# Nanobody substitutions against a transposase IS200-like domain-containing protein

Target, a transposase IS200-like domain-containing protein: MEYTSNHNIVYSCKYHVVWCPKYRRRVLTSEVEERLQAILREVAEERQADIIELEVMPDHVHLLVEVDPQFGIHRLVRLMKGRSSHHLREEFPWLKKRLPTLWTNSYFVSTVGGAPLAVIKQYIENQKNV

Starting nanobody (VHH), numbered sequentially along the chain: QVQLQESGGGLVQAGGSLRLSCAASERPDSIFNVGWFRQAPGREREFLAQILFIPDLTYYAESVKDRTTISRDNAKNTVYLEMNNLNADDTGIYFCAAQPADDENGGSEFGYWGQGTQVTVSS

Backbone model:
Amino acid sequence: MEYTSNHNIVYSCKYHVVWCPKYRRRVLTSEVEERLQAILREVAEERQADIIELEVMPDHVHLLVEVDPQFGIHRLVRLMKGRSSHHLREEFPWLKKRLPTLWTNSYFVSTVGGAPLAVIKQYIENQKNV
Amino acid sequence: QVQLQESGGGLVQAGGSLRLSCAASERPDSIFNVGWFRQAPGREREFLAQILFIPDLTYYAESVKDRTTISRDNAKNTVYLEMNNLNADDTGIYFCAAQPADDENGGSEFGYWGQGTQVTVSS
Repeated sequence: MEYTSNHNIVYSCKYHVVWCPKYRRRVLTSEVEERLQAILREVAEERQADIIELEVMPDHVHLLVEVDPQFGIHRLVRLMKGRSSHHLREEFPWLKKRLPTLWTNSYFVSTVGGAPLAVIKQYIENQKNV
Repeated sequence: QVQLQESGGGLVQAGGSLRLSCAASERPDSIFNVGWFRQAPGREREFLAQILFIPDLTYYAESVKDRTTISRDNAKNTVYLEMNNLNADDTGIYFCAAQPADDENGGSEFGYWGQGTQVTVSS
């Protein structure tokens, strides 16, 4: 599906997103994985984002998602990371003992079929800093 | 602090190939992403390719994807860029850049850059 329609607006914004736990710790297993998937799907539903693929591996999250460009992929990712960090650390207190934060600050975002968004932004910023 | 050193540049004939190396000072598990860029004289720096270390995915600029390969060798802590069928427009300084996994300052950006290696394509 290349397009999503909402009245007079056509959305074609699919994003490939990857992020990982602090230190790349393999903490996303068993009950943590199940709760993480539930939380991410709940956030997507609340924001009317369409999860096309969600793969939770022990040391990273791999997400293919369609979202309204006016809400924006970066805001969606921050919401997903923030809410999941809050709830998982409360529900699984050993995560607090093992990690100072659940997630790294870093994450990867790319449009489907295009250059990664982080790469485009960094390229522009580096032109300014010479 | 990640330090990057490019090598493998030099003079290449049109139609030939290049193989560049980017040696990194940090372990592979502390690196999230490495990219290759180039800058022709009088032009802006241009993205060529990148490799995400988790889950080991590659991405290429559309203009070069049919003749370019990015790869890595974790044992040597090195990322490679190979490009075939070179022409004069490929002349420039080639840079590698890294996004560390735990960069407290950057988030989604390349924060560390090599010094660059010159590639000159002659006809």

All structures and outcomes here are computational predictions, with no binding measurements behind them.

## 1. I54->V, P55->A, G106->Y

Together, I54->V and P55->A in CDR2 and G106->Y in CDR3 are predicted to be strongly beneficial, and the variant becomes the parent for further substitutions. The smaller valine keeps isoleucine's packing against target R24 and H60. Where proline rested on target V18 and H60, alanine only grazes H60, and the new tyrosine lightly touches target S106. In CDR1, the backbones of P28 and I31 gain hydrogen bonds to target R24. A trimmer CDR2 may let CDR1 settle against this arginine, although no substitution can be credited individually.

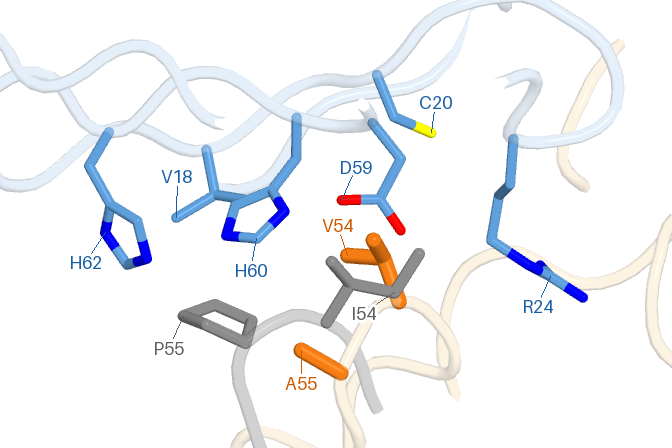
I54->V and P55->A near target V18, R24 and H60, with old side chains gray, new ones orange and target residues blue. Only one of the repeated predictions is pictured each time, with dashes for its possible hydrogen bonds; only those that persist from model to model count as bonds in the text.

## 2. F32->M, F53->L

F32->M in CDR1 with F53->L in CDR2 is predicted to be deleterious. Methionine retains the phenylalanine's contacts with target S106, Y107 and F108 but loses C20, while L53 gives up a faint contact with target R24. The CDR1 backbone bonds to R24 disappear, and new contacts elsewhere, including binder N33 against target F108, do not compensate. A flexible thioether may fill this partly aromatic site less well than a rigid ring.

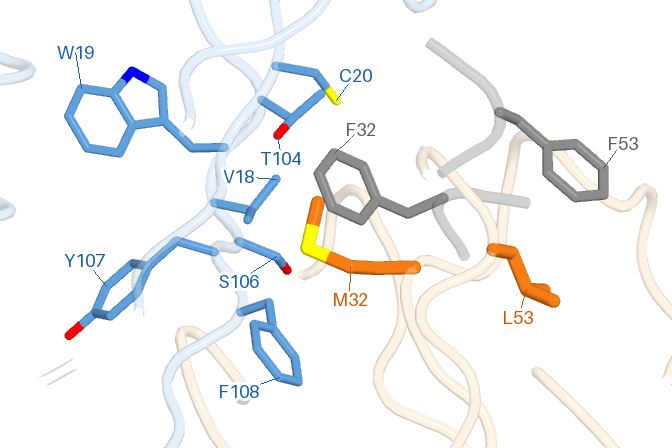
F32->M and F53->L with target C20, S106, Y107 and F108.

## 3. F32->S, L52->A, Y106->S

The combination of F32->S, L52->A and Y106->S is predicted to be strongly deleterious. No reliable pose emerges, so only the parent's contacts can be read. There, binder F32 and L52 both lie against target F108, with L52 also covering V18, whereas binder Y106 is peripheral. Shortening both hydrophobic side chains probably leaves this nonpolar surface poorly covered.

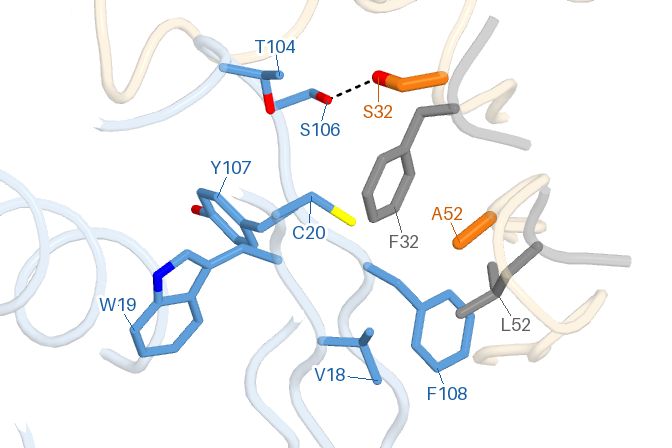
F32->S and L52->A with target V18, C20, Y107 and F108.

## 4. V54->W, Y59->L, G107->W

For V54->W and Y59->L in CDR2 with G107->W in CDR3, the predicted effect is strongly deleterious, and the binder's placement is uncertain. In the parent, V54 fits against target R24 and H60, Y59 leans on target F108, and G107 skims target N105, S106 and Y107. Either tryptophan could crowd a site that held a small residue, and leucine removes an aromatic partner for F108.

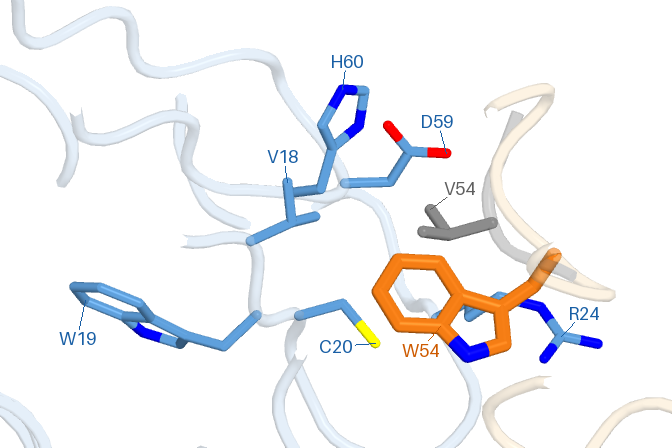
V54->W, superposed on the parent's pose, with target C20, R24, D59 and H60.

## 5. F53->S, D102->N, D103->N

F53->S in CDR2, joined by D102->N and D103->N in CDR3, is predicted to be strongly deleterious. Binder D102 forms a salt bridge with target K22, lies against T104 and hydrogen-bonds to the N105 backbone; the neutral asparagine keeps only a hydrogen bond to K22. The backbones of S53 and N103 gain bonds to target R24 and N105, respectively, but the pose shifts and CDR1 loses its bonds to R24. Removing the charge opposite K22 is a plausible contributor.

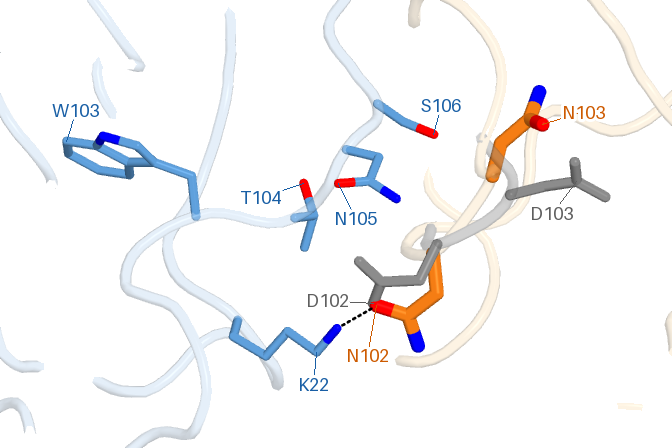
D102->N and D103->N with target K22, T104 and N105.

## 6. D29->E, L52->F

Pairing D29->E in CDR1 with L52->F in CDR2 is predicted to be strongly deleterious and yields no dependable model of the complex. The parent's D29 only brushes target Y23 and R24, and glutamate preserves its charge. Binder L52 is more closely engaged, against target V18 and F108, where a broad, flat ring may not fit despite being hydrophobic.

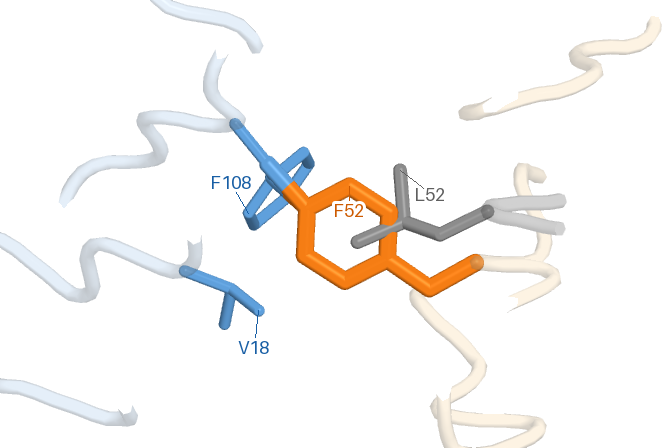
L52->F beside target V18 and F108.

## 7. N33->L, D102->T, S108->G

A strongly deleterious effect is predicted for N33->L in CDR1 with D102->T and S108->G in CDR3. The variant cannot be placed with confidence. In the parent, N33 just reaches target F108 and S108 has no persistent contact, so the clearest loss is the D102 salt bridge to target K22, which threonine cannot form. Glycine might also loosen CDR3.

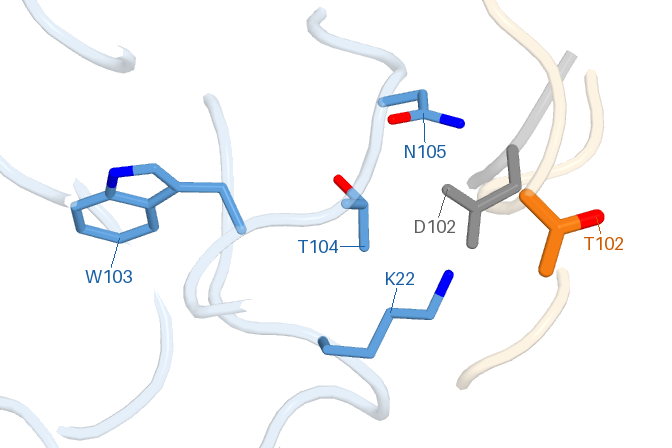
D102->T with target K22, T104 and N105.

## 8. L52->I, Y59->F, S108->I

L52->I and Y59->F in CDR2, with S108->I in CDR3, are predicted to be deleterious. Isoleucine at 52 keeps target F108 but loses V18, suggesting that where the side chain branches matters. The other changes add packing: F59 reaches target H16 as well as F108, and I108 meets target H74 and Y107. More contact evidently need not mean a better predicted design.

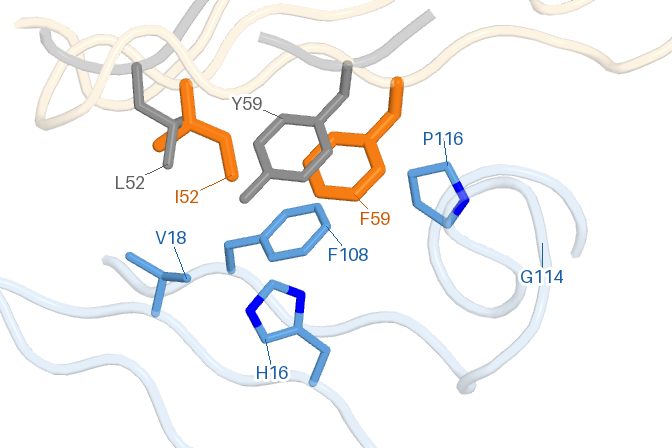
Y59->F and L52->I with target H16, V18 and F108.

## 9. F32->S, L52->R

With F32->S and L52->R, the prediction is strongly deleterious and no convincing pose is found. Serine removes the ring that lay against target C20, S106, Y107 and F108. Arginine brings a long, charged side chain to target V18 and F108, which offer no countercharge. Both changes probably weaken the same hydrophobic patch.

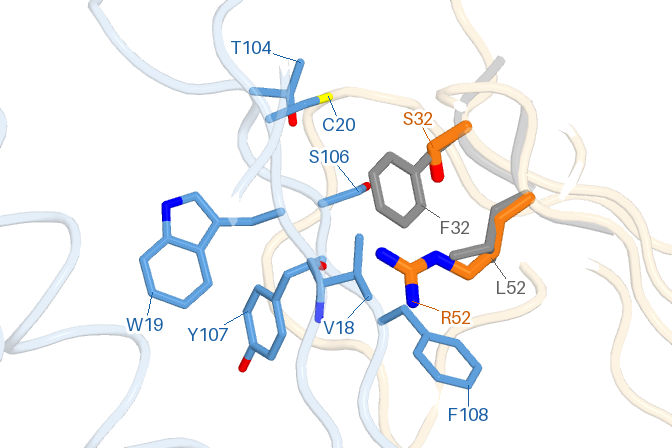
F32->S and L52->R, overlaid on the parent's pose, with target V18, C20, Y107 and F108.

## 10. D29->E, Q50->M

D29->E in CDR1 and Q50->M in CDR2 are together predicted to be deleterious. The longer glutamate turns a light touch on target Y23 and R24 into packing. Methionine keeps glutamine's contact with target F108 and adds P116, while binder Y59 gains target S110 and P116. These contacts do not explain the decline. Because D29->E retains a pose here, the uncertain placement in step 6 more likely involves L52->F.

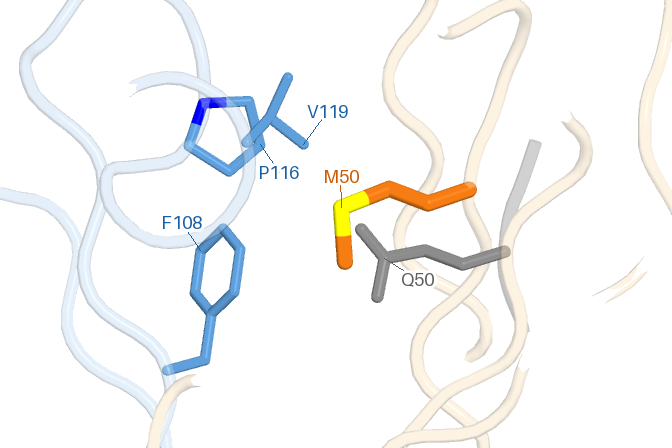
Q50->M with target F108, P116 and V119.

## 11. F53->H, V54->I, Q99->N

The set F53->H, V54->I and Q99->N is predicted to be strongly deleterious, leaving the binding mode unresolved. In the parent's CDR3, Q99 rests on target S106 and hydrogen-bonds to the Y107 backbone, which the shorter asparagine may not reach. In CDR2, histidine replaces a ring that grazes target R24. Isoleucine at 54 was compatible with a pose in the starting design, so it is unlikely to be the sole cause.

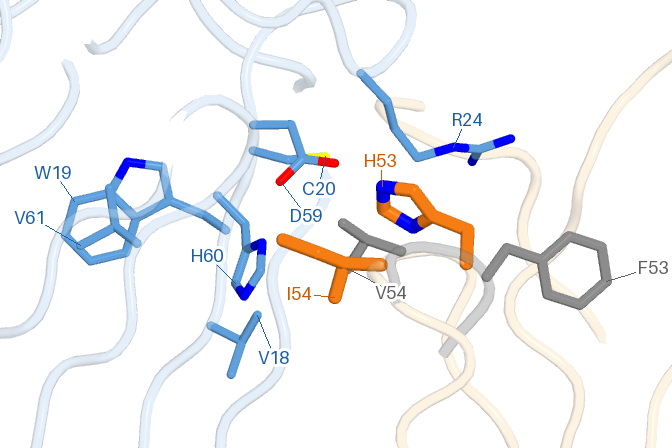
V54->I and F53->H, placed on the parent's pose, with target V18, R24 and H60.

## 12. V54->Q, L57->M

Making V54->Q and L57->M in CDR2 is predicted to be strongly deleterious, with no trustworthy pose. The parent's V54 sits against target R24 and H60, and L57 against target V18. Both replacements swap a branched hydrocarbon for a longer, more flexible chain, and glutamine adds polarity, perhaps spoiling a compact fit.

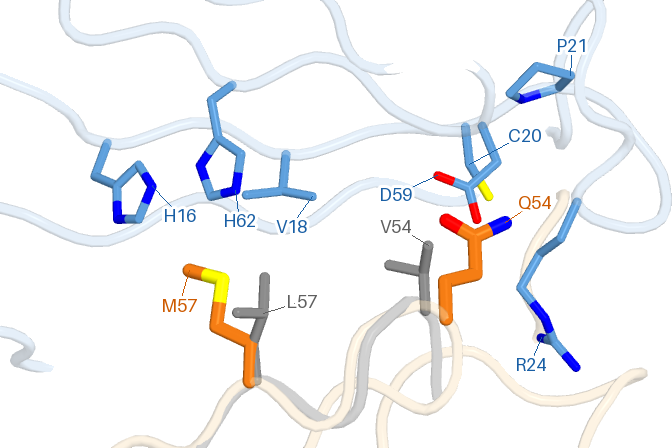
V54->Q and L57->M, superposed on the parent's pose, with target V18, C20 and R24.

## 13. D29->N, Y59->F

The predicted effect of D29->N with Y59->F is deleterious. Asparagine still brushes target R24, now without a complementary charge, and no longer touches Y23. Binder F59 keeps target F108 and adds H16 and G114, but binder A101 loses its packing on target T104 and its backbone bond with N105. Step 8 also removed the tyrosine hydroxyl, though neither step isolates its contribution.

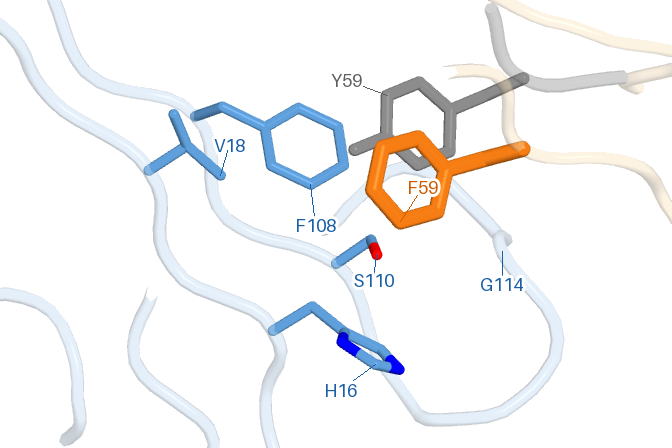
Y59->F with target H16, F108 and G114.

## 14. P28->T, L52->E, L57->G

P28->T in CDR1, combined with L52->E and L57->G in CDR2, is predicted to be strongly deleterious. The model settles on no clear arrangement. Glutamate introduces a charge beside target V18 and F108, and glycine removes another side chain covering V18. Threonine could retain the backbone bond to target R24 but lacks proline's rigidity, which may help shape CDR1.

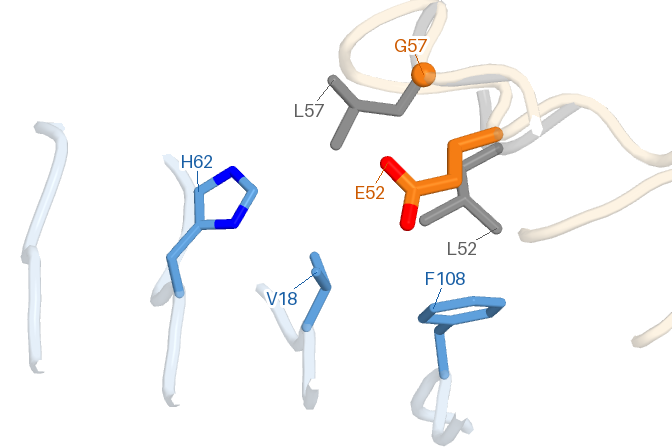
L52->E and L57->G, overlaid on the parent's pose, with target V18, H62 and F108.

## 15. D29->Q, D102->Y, S108->Y

D29->Q in CDR1 with D102->Y and S108->Y in CDR3 is predicted to be strongly deleterious, and the pose is indeterminate. The substitutions remove acidic groups near target R24 and K22, including the D102 salt bridge. The tyrosines also add bulk to CDR3, one at a position without lasting target contact. As in steps 5 and 7, the lost charge pairing is a likely factor.

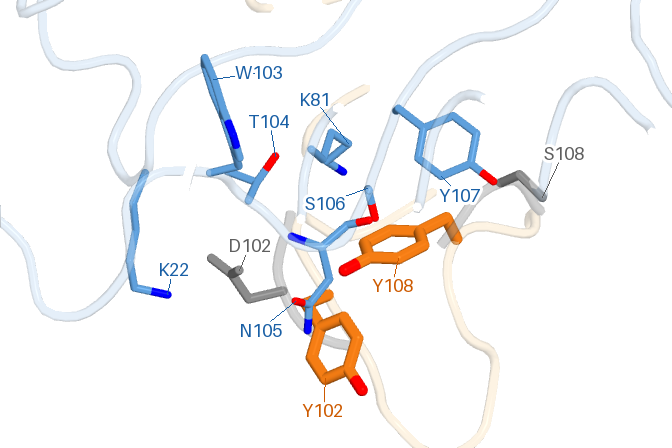
D102->Y and S108->Y, placed on the parent's pose, with target K22, T104, N105 and Y107.

## 16. L57->I, N105->R

L57->I in CDR2 with N105->R in CDR3 is predicted to be beneficial, and this variant becomes the parent. Leucine's packing against target V18 gives way to light isoleucine contacts with V18 and H60. Binder position 105 has no stable target contact before or after. The gains lie elsewhere: binder V54 meets target C20, and the D103 backbone bonds to target N105. The effect may therefore be indirect, through loop positioning, and cannot be assigned to either substitution.

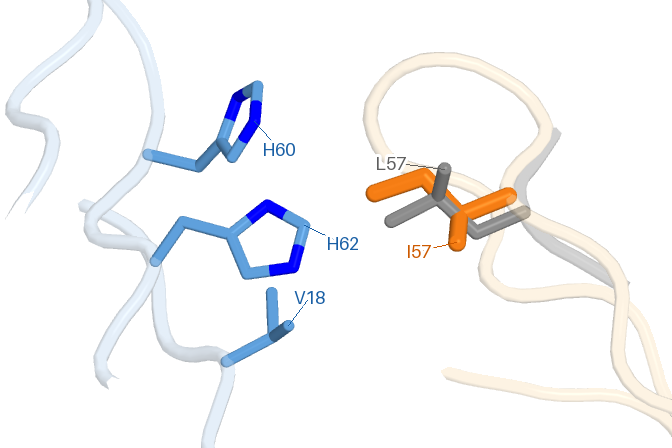
L57->I with target V18, H60 and H62.

## 17. L52->N, F110->L

For L52->N in CDR2 with F110->L in CDR3, a strongly deleterious outcome is predicted. Asparagine keeps target F108 but loses V18, and L110 gives up phenylalanine's packing against target V119. The pose shifts: binder V54 gains target V18 but loses D59, I57 reaches target H16 and H62, and the CDR1 bonds to target R24 are lost. Reduced hydrophobic cover at separate sites may allow this drift.

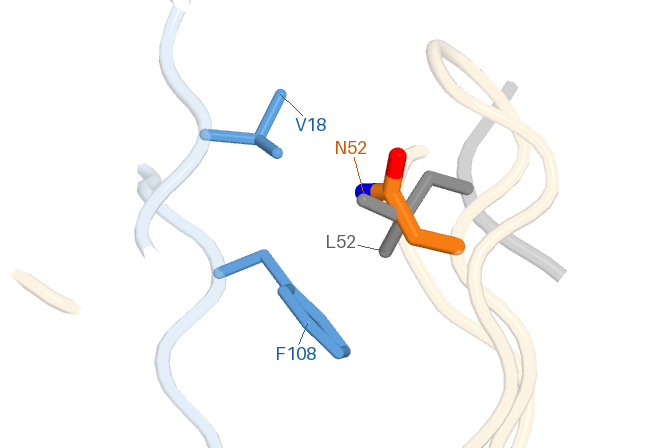
L52->N beside target V18 and F108.

## What the predictions favor

The best design is that of step 16, carrying I54->V, P55->A, L57->I, N105->R and G106->Y. It is predicted to be much better than the start, with moderate confidence in its interface.

Final sequence: QVQLQESGGGLVQAGGSLRLSCAASERPDSIFNVGWFRQAPGREREFLAQILFVADITYYAESVKDRTTISRDNAKNTVYLEMNNLNADDTGIYFCAAQPADDERYGSEFGYWGQGTQVTVSS

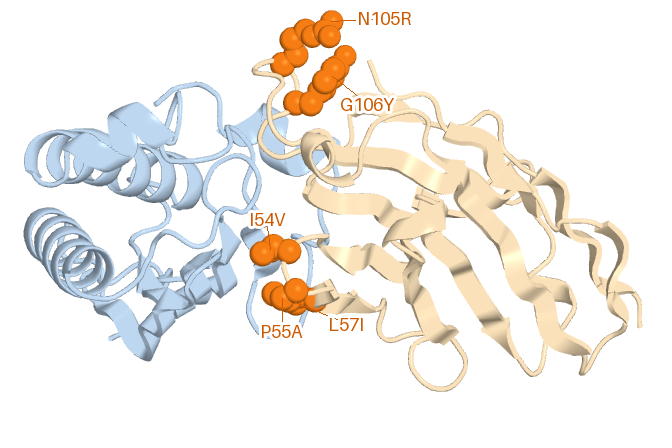
The final complex, with the target pale blue, the binder pale orange and side chains that differ from the start as orange spheres.

Because substitutions are always made in combination, preferences at single positions are inferences. The predictions favor hydrophobic cover over target V18, C20, Y107 and F108, supplied by an aromatic ring at binder 32 and leucine at 52. Every variant replacing L52 fares worse, whether the new residue is smaller, larger, differently branched, polar or charged. Compact aliphatic residues suit binder 54, 55 and 57, near target H60. Tyrosine suits binder 59, which in the final model lies against target F108 and hydrogen-bonds to H16, while binder F47 and F110 cover target V119.

The polar side of the site favors aspartate at binder 102 opposite target K22, glutamine at 99 reaching the target Y107 backbone, and CDR3 backbone bonds along target N105 to Y107. Target R24 is held by the backbones of binder P28 and I31, although the like charge of binder R72 nearby is a possible liability.

The predictions argue against neutralizing binder D102, placing charges in the hydrophobic patch, enlarging binder 54 or 107, and adding peripheral packing at the expense of the backbone hydrogen bonds.